# Side-chain swaps in a minibinder against the 3-isopropylmalate dehydratase small subunit

The target was the small subunit of 3-isopropylmalate dehydratase: MAIAHVYQRDNVNTDEIIPARYLNTDNVEELASHCMEDLDPDFMKKAKAGDVVVCGEDFGCGSSREHAVWAIQGAKLSAVIANSFARIFYRNCIDCGFYPIELPDANKVINDGDDIDIDFKAGIIKSNTQDKEIEFKPLPDFALKIIEDGGLLDHIAKK

The starting design was an 80-residue minibinder: HHLNVEAMTPEEIQEGLKELREDLGFAEGHYAEFYKGHLEVLSNASEEDREEIRERFRRFRRKFLHAKQILLDLIEQLEQ

Folding the sequences together gives this model.
């Protein structure tokens, strides 16, 4: 059971996800405490483990820094849902073991505060609030395996 | 990290090589992106923080080199 935090924003960049002023550390808990700070300064006060962020086009644009993914992972989010992702951010998610959900019109079909359940394998978001199911294209099997193993390098180490 | 190559068909060997080479390309891309981010963080860091940042990069690099060696060893087994 997850609560959706929906932003009517395209082009949420990596500086909005984790401000550059905090990038003097790799401490995941410290990075997480500032997750989304420049998009929504109250985000970490209201977000709970398992929750999701929902945005529009080109989420994660700007810098290629993995720290944005680490902040999201440290916040214990179960996924980010967006109409589309910046190419490098999308790849960084998979490499770091975090699930990016591409969903057309994501921030139009999911409402802020919705209670949702996600079946990542089936590609189904069940909205308990709206009493409906929303389909998304699940990641290919190879990418899902990488995420399940905790990221690319961990996946390779298990071969 | 060993394969029973004698139990594999030629088609399984070719599929395995394709998958391993793709994994190697992905790992090298991941390293390149991590390195770019590392340089940016390092350039923004105070002098007193730089050694900690470099040590974290060295840990990542060791993990990457280990993964790369696993892939190269498996590829070598299939190419023999």
């Amino acid at each position: 059971m997850a609560i959706a935090h929906v932003y009517q924003r395209d082009n949420v960049n990596t500086d909005e996800i984790i401000p550059a002023r905090y990038l003097n550390t790799d401490n995941v808990e410290e990075l997480a405490s500032h997750c989304m700070e420049d998009l929504d300064p109250d985000f970490m006060k209201k977000a709970k483990a398992g929750d999701v962020v929902v945005c529009g086009e080109d989420f994660g644009c700007g810098s290629s820094r993995e720290h944005a993914v680490w902040a999201i992972q440290g916040a214990k989010l179960s996924a980010v849902i967006a109409n589309s992702f910046a190419r490098i951010f999308y790849r960084n998610c998979i490499d770091c073991g975090f699930y990016p959900i591409e969903l057309p019109d994501a921030n139009k079909v999911i409402n802020d505060g919705d209670d949702i359940d996600i079946d990542f394998k089936a590609g189904i978001i069940k909205s308990n609030t709206q009493d409906k199911e929303i389909e998304f294209k699940p990641l290919p099997d190879f990418a899902l395996k990488i995420i399940e193993d905790g990221g690319l390098l961990d996946h390779i180490a298990k071969k | 990290h060993h394969l029973n190559v004698e139990a594999m068909t030629p088609e399984e060997i070719q599929e395995g090589l394709k998958e391993l080479r793709e994994d190697l390309g992905f790992a090298e891309g991941h390293y390149a992106e991590f390195y770019k981010g590392h340089l940016e963080v390092l350039s923004n860091a105070s002098e007193e923080d730089r050694e900690e940042i470099r040590e974290r990069f060295r840990r990542f690099r060791r993990k990457f080199l280990h993964a790369k060696q696993i892939l190269l060893d498996l590829i070598e087994q299939l190419e023999q």

The binder laid two helices across a site with three parts. At one end were the target's loop residues Leu23 to Asp26. In the middle, target Ser64, Arg65, Glu66 and His67 formed a polar stretch near Trp70, Arg91 and Asp95. At the other end, target Phe142, Leu152, Leu153 and Ile156 offered a hydrophobic surface bordered by Lys159.

All structures and effects on binding described here were computed, and none has been tested by experiment. Each mutant was made from, and compared with, the best design so far, called the parent. Swapped residues always belong to the binder.

1. The first mutant had glycine in place of Asp23 in helix 1 and phenylalanine in place of Leu74 in helix 2. Asp23 had formed a salt bridge with target Lys159, and Leu74 had rested against the same lysine. In the prediction, this mutant looked like a much worse binder than the parent. It had no reliable bound arrangement, so its contacts could not explain why. Glycine may have loosened the helix, or the larger ring may have fitted poorly.

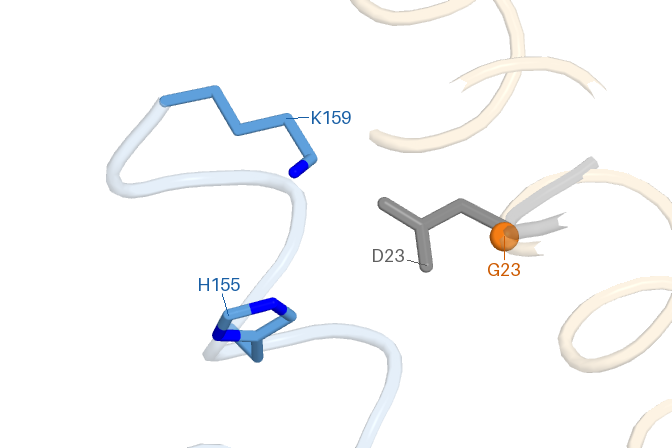
Glycine in place of Asp23, overlaid on the parent's pose, with the old side chain in gray, the new residue in orange and target His155 and Lys159 in blue. The close-ups each come from a single predicted structure, whose polar contacts are dashed; a bond that most other predictions lack is treated as absent in the text.

2. Arginine went in place of His30 in helix 1, and methionine in place of Leu71 in helix 2. His30 had hydrogen-bonded to target Glu66 and Asp95 while touching Leu152 and Leu153; Leu71 had met target Ile156 and Lys159. For predicted binding, the pair was very harmful. The binder could not be placed with confidence, and neither swap could be blamed alone.

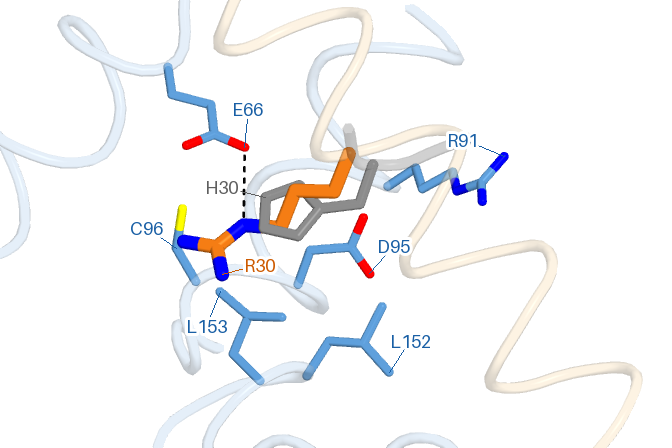
Arginine in place of His30, near target Glu66, Asp95, Leu152 and Leu153.

3. This mutant carried arginine in place of Phe34, whose ring had reached from helix 1 to target Glu66 and Trp70. Its predicted affinity, set against the parent, came out far ahead. Arg34 kept the contact with Trp70 and formed a salt bridge with Glu66, probably suiting an acidic neighbor better than an uncharged ring had. Elsewhere, binder Lys36 gained a hydrogen bond to target Ser64, while binder Phe26 and Glu40 lost hydrogen bonds. The mutant became the parent.

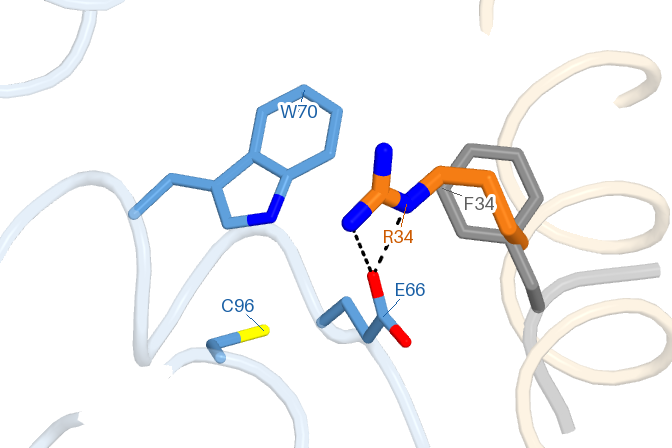
Arginine in place of Phe34, beside target Glu66, Trp70 and Cys96.

4. Leucine went in place of Ala45, a loop residue that had only grazed target Asn24. As modeled, the mutant looked like a far poorer binder than the parent. No dependable complex emerged. The loop may have lacked room for a larger side chain, though no contacts were available to show it.

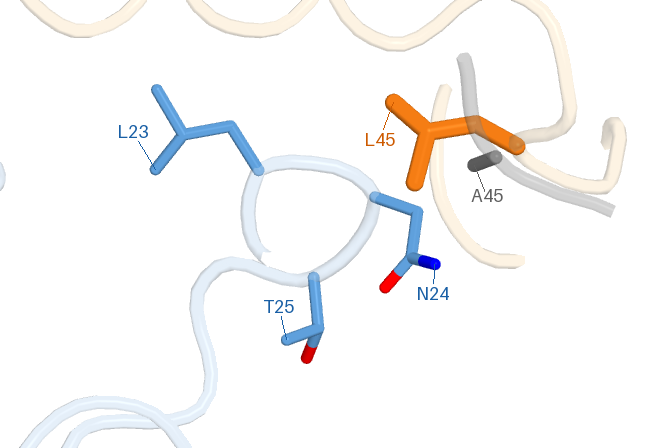
Leucine in place of Ala45, overlaid on the parent's pose near target Leu23, Asn24 and Thr25.

5. Glutamine in place of Val41 in helix 1 was paired with tryptophan in place of Leu71. Val41 had nestled against target Thr25 and His67, and Leu71 against target Ile156 and Lys159. Together the swaps were severely harmful to computed binding. The binder's position became uncertain. Both side chains had grown, so crowding at either spot was plausible.

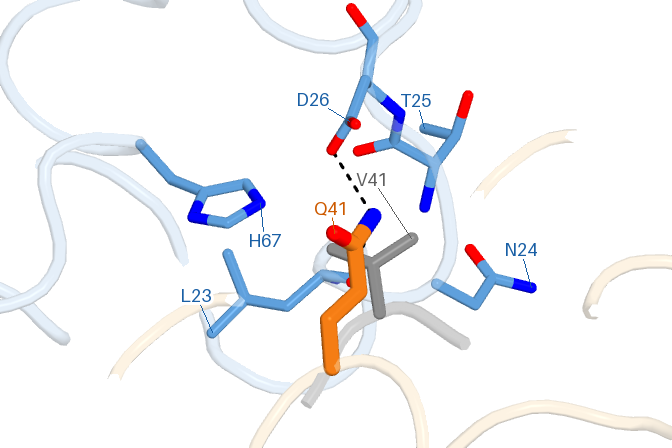
Glutamine in place of Val41, near target Leu23 to Asp26 and His67.

6. Here the only swap was leucine in place of Val41, the neighbor of target Thr25 and His67. Predicted affinity fell far behind the parent's. The model gave no trustworthy placement. Since leucine is also hydrophobic, the result suggested that valine's compact shape mattered here.

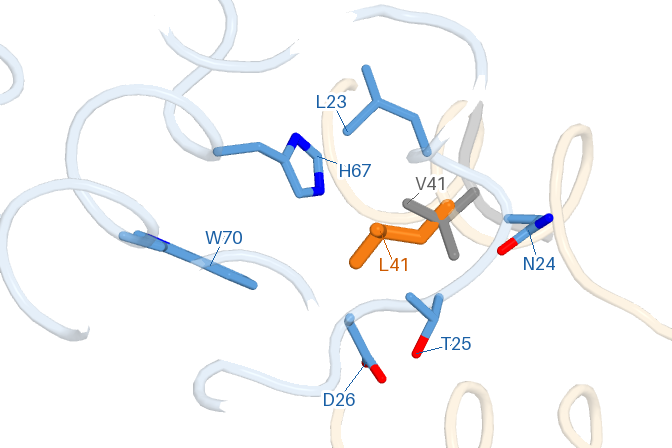
Leucine in place of Val41, overlaid on the parent's pose beside target Thr25, His67 and Trp70.

7. This mutant had lysine in place of His30 and glycine in place of Leu74. His30 had hydrogen-bonded to target Glu66 and lain against Asp95, Leu152 and Leu153; Leu74 had touched target Lys159. The prediction made it look like a much weaker binder than the parent. Lys30 merely brushed the two acids, Gly74 held no steady contact, and binder Leu20 and Leu71 lost touch with Lys159. A positive charge seemed not to replace the histidine ring's fit, although the glycine may have shared the blame.

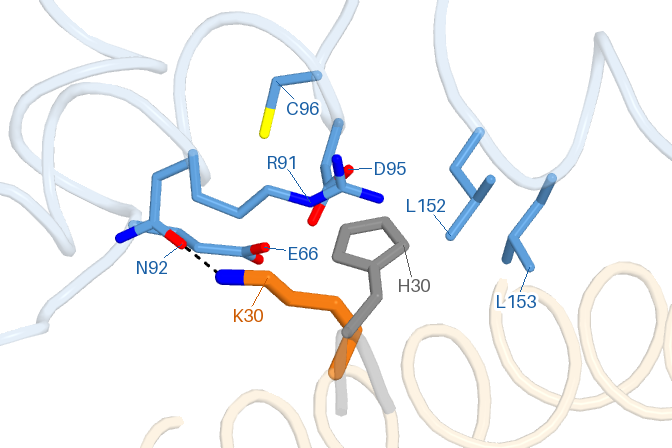
Lysine in place of His30, near target Glu66, Asp95, Leu152 and Leu153.

8. Threonine went in place of Gly37, which had made glancing contact with target His67 from helix 1. For modeled binding, the swap was harmful. Thr37 pressed against target His67 and Trp70, so added contact did not mean improvement. Glycine may have let the helix approach more closely than a branched side chain could.

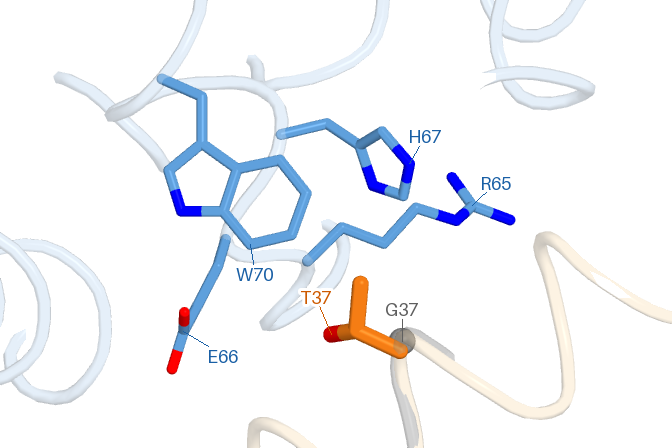
Threonine in place of Gly37, beside target Arg65, Glu66, His67 and Trp70.

9. Two swaps were made in helix 2: valine in place of Ile53, which had leaned on target Asp26, and glutamine in place of Leu71, which had met target Ile156 and Lys159. Computed affinity came out far behind the parent's. Val53 scarcely reached Asp26, Gln71 kept only Ile156, and binder Leu20 and Leu74 also let go of Lys159. Thinner packing was the likely cost, but the two swaps' shares could not be separated.

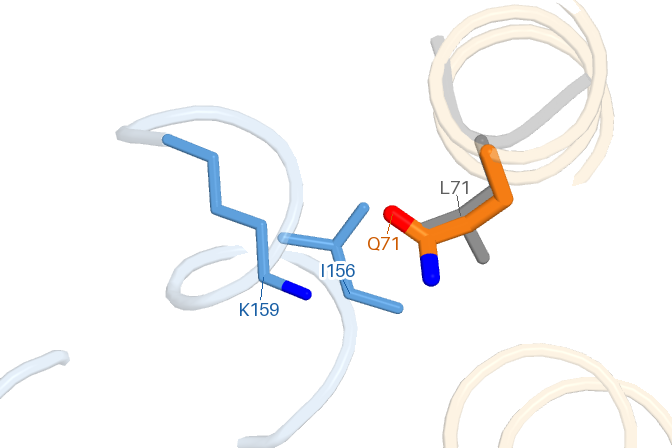
Glutamine in place of Leu71, near target Ile156 and Lys159.

10. Glutamine went in place of Ile53, which had lain against target Asp26. This mutant was predicted to be a much worse binder than the parent. Gln53 traded that contact for a hydrogen bond to the backbone of target Asn24. A flexible amide must shed water to make such a bond, which perhaps left it worth less than isoleucine's packing.

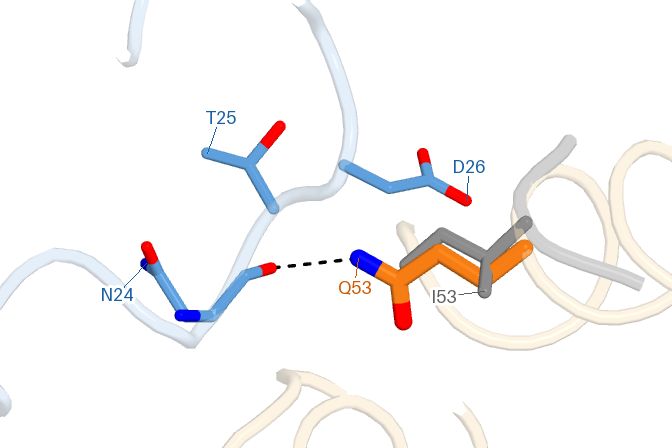
Glutamine in place of Ile53, beside target Asn24, Thr25 and Asp26.

11. Valine went in place of Ile70, a helix 2 residue that had touched target Ala157. For predicted binding, the swap was of little consequence. Val70 only skimmed target Ile156 and Lys159, suggesting that the Ala157 contact had contributed little. The parent kept Ile70.

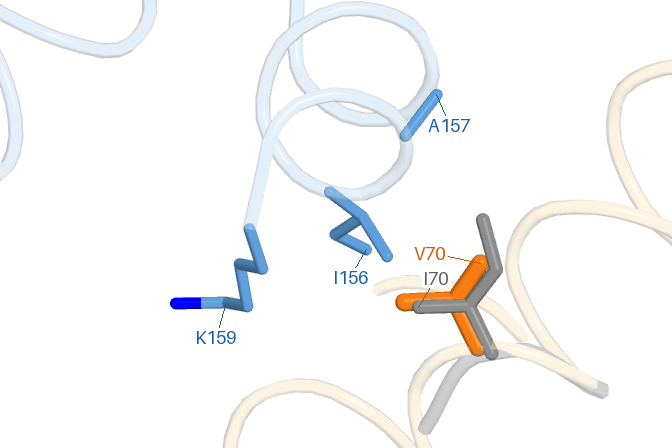
Valine in place of Ile70, near target Ile156, Ala157 and Lys159.

12. This mutant had arginine in place of Ile53, the packing partner of target Asp26. Its modeled affinity trailed the parent's by a wide margin. No convincing complex formed, despite the chance of pairing opposite charges. As with glutamine, a long polar side chain seemed a poor substitute for isoleucine.

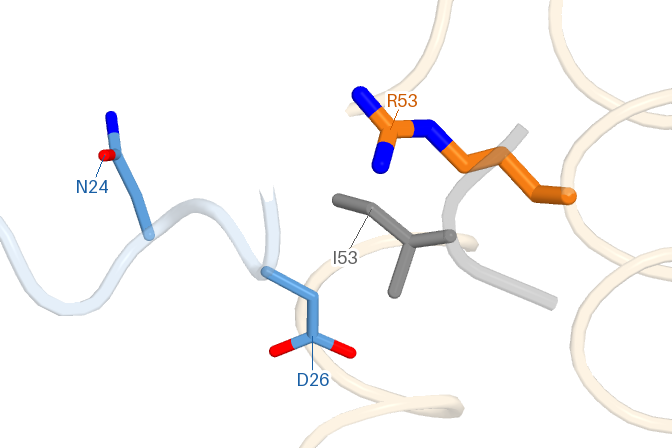
Arginine in place of Ile53, near target Asn24 and Asp26.

13. Lysine in place of Arg34 came with glutamate in place of Leu71. Arg34 had paired with target Glu66 and lain on Trp70, while Leu71 had contacted target Ile156 and Lys159. In the model, the mutant looked like a far worse binder than the parent. Its placement was unresolved. Losing arginine's flat charged group, putting an acid beside Ile156, or both could have been responsible.

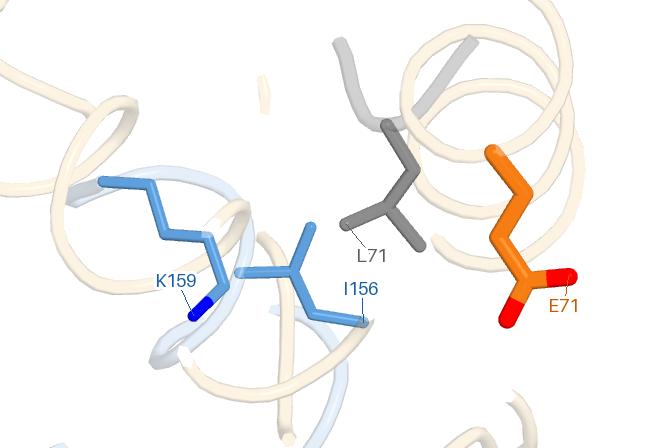
Glutamate in place of Leu71, overlaid on the parent's pose near target Ile156 and Lys159.

14. Helix 1 received tyrosine in place of Asp23 and leucine in place of Phe26. Asp23 had made a salt bridge with target Lys159, and Phe26 had rested on target Arg91. For predicted binding, the pair was beneficial. Tyr23 spread across target Phe142, Leu152, His155, Ile156 and Lys159 and hydrogen-bonded to His155, while Leu26 settled against Phe142 and Leu152. Binder Glu19 took over the salt bridge, although binder Leu20, Leu71 and Leu74 lost contact with Lys159. Better coverage of the hydrophobic surface probably explained the gain, and both swaps passed into the new parent.

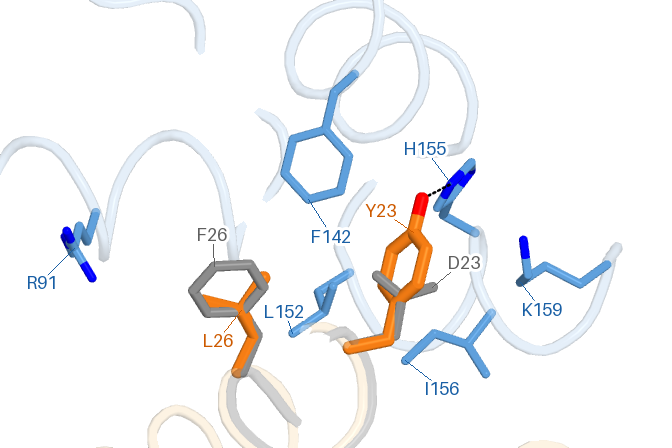
Tyrosine in place of Asp23 and leucine in place of Phe26, with target Arg91, Phe142, Leu152, His155, Ile156 and Lys159.

15. This mutant had tyrosine in place of Leu20 and leucine in place of Tyr23, both in helix 1. Leu20 had hardly reached target Lys159, whereas Tyr23 had covered the hydrophobic surface and bonded to target His155. Predicted affinity, set against the parent, came out ahead. Tyr20 lay against Lys159, and binder Leu23 still touched target Phe142, His155 and Ile156. Binder Ile70 also gained contact with Ile156, and Leu74 regained Lys159. The hydrogen bond to His155 thus appeared dispensable, though neither swap could claim the credit alone. Both were carried forward.

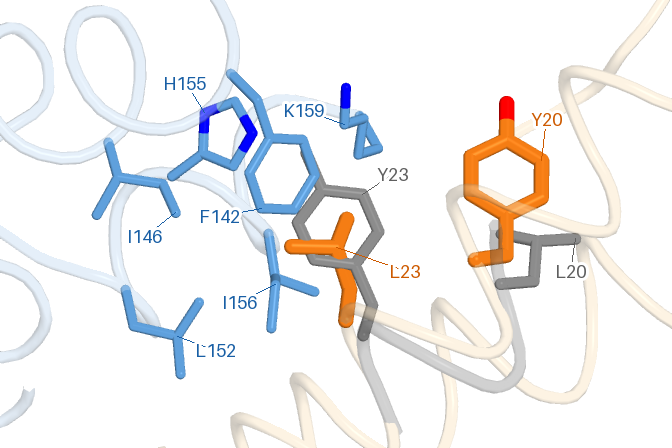
Tyrosine in place of Leu20 and leucine in place of Tyr23, near target Phe142, His155, Ile156 and Lys159.

16. Glutamine in place of Val41 was now tried alone; in this parent, the valine had touched target Thr25, Asp26 and His67. As computed, the mutant looked like a worse binder than the parent. Gln41 hydrogen-bonded to target Asp26, His67 and the backbone of target Leu23, but binder Lys36 and Asn44 lost hydrogen bonds, and binder Glu40 lost its salt bridge to target Arg65. Like leucine earlier, glutamine may have been too long to fit without disturbing its neighbors.

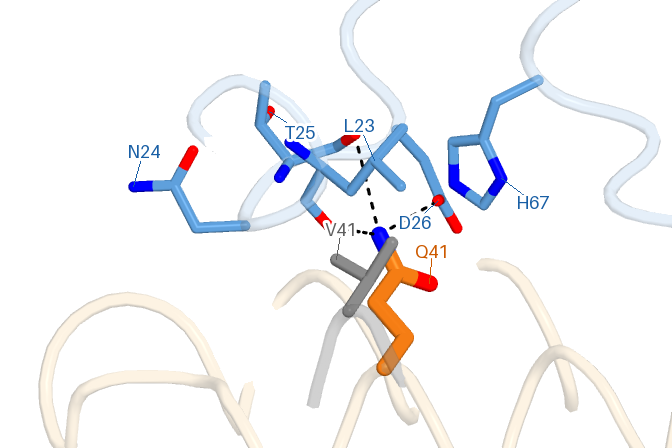
Glutamine in place of Val41, beside target Leu23, Thr25, Asp26 and His67.

17. Asparagine went in place of Glu33, which had hydrogen-bonded to target Ser64 from helix 1. For modeled binding, the swap made little difference. Asn33 bonded to Ser64, including its backbone, and to target Asn92, while binder Lys36 lost its bond to the Ser64 backbone. Gains and losses may have canceled, and Glu33 stayed.

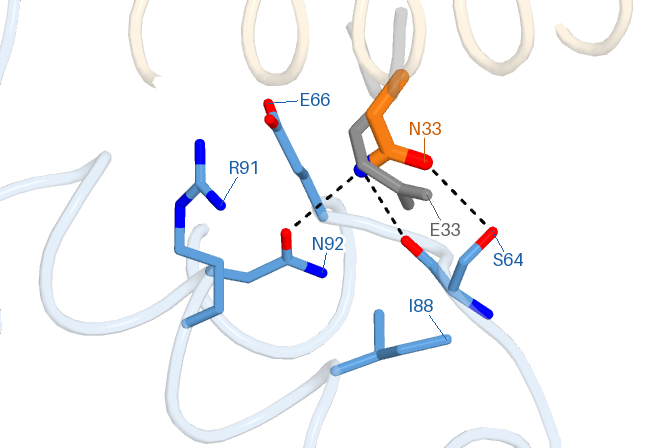
Asparagine in place of Glu33, near target Ser64, Ile88 and Asn92.

The best design overall was mutant 15: HHLNVEAMTPEEIQEGLKEYRELLGLAEGHYAERYKGHLEVLSNASEEDREEIRERFRRFRRKFLHAKQILLDLIEQLEQ

It carried tyrosine in place of Leu20, leucine in place of both Asp23 and Phe26, and arginine in place of Phe34. Its interface was modeled with confidence, and it was predicted to bind far better than the starting design.

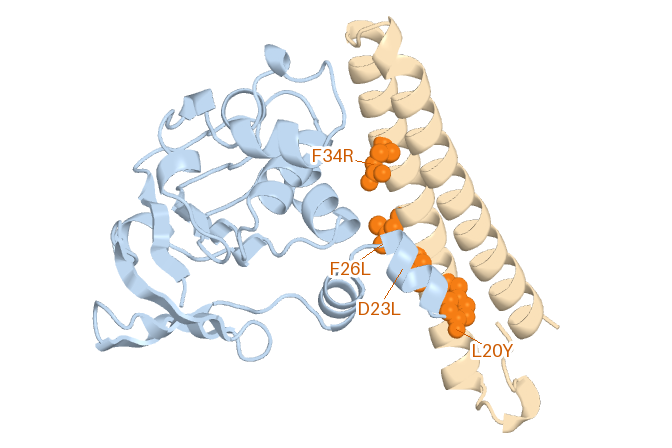
The whole final complex, with the target in pale blue, the binder in pale orange and the side chains that differ from the start as orange spheres.

In the middle of the site, the predictions favored arginine at binder position 34, where it met both the charge of target Glu66 and the ring of Trp70. This was the only swap shown to help on its own. Nearby, binder His30 linked target Glu66 and Asp95 with Leu152 and Leu153, and position 33 accepted either glutamate or asparagine as a partner for target Ser64.

At the hydrophobic end, the predictions favored leucines at binder positions 23 and 26 against target Phe142 and its neighbors, together with tyrosine at position 20 against target Lys159. Binder Phe60, Phe64, Ala67 and Leu71 covered target Leu153 and Ile156. Salt bridges joined binder Glu19, Glu40, Arg56 and Lys63 to target Lys159, Arg65, Asp26 and Asp154, respectively, although those binder residues were never varied.

Near target Leu23 to Asp26 and His67, the predictions favored keeping binder Gly37, Val41 and Ala45 small and retaining isoleucine at position 53. The swaps to avoid were larger side chains at the first three positions and long polar ones at the last, even when they offered new hydrogen bonds. Every mutant that replaced binder His30, Leu71 or Leu74 also fared much worse, but each carried a second swap, so the case for keeping those residues was less direct.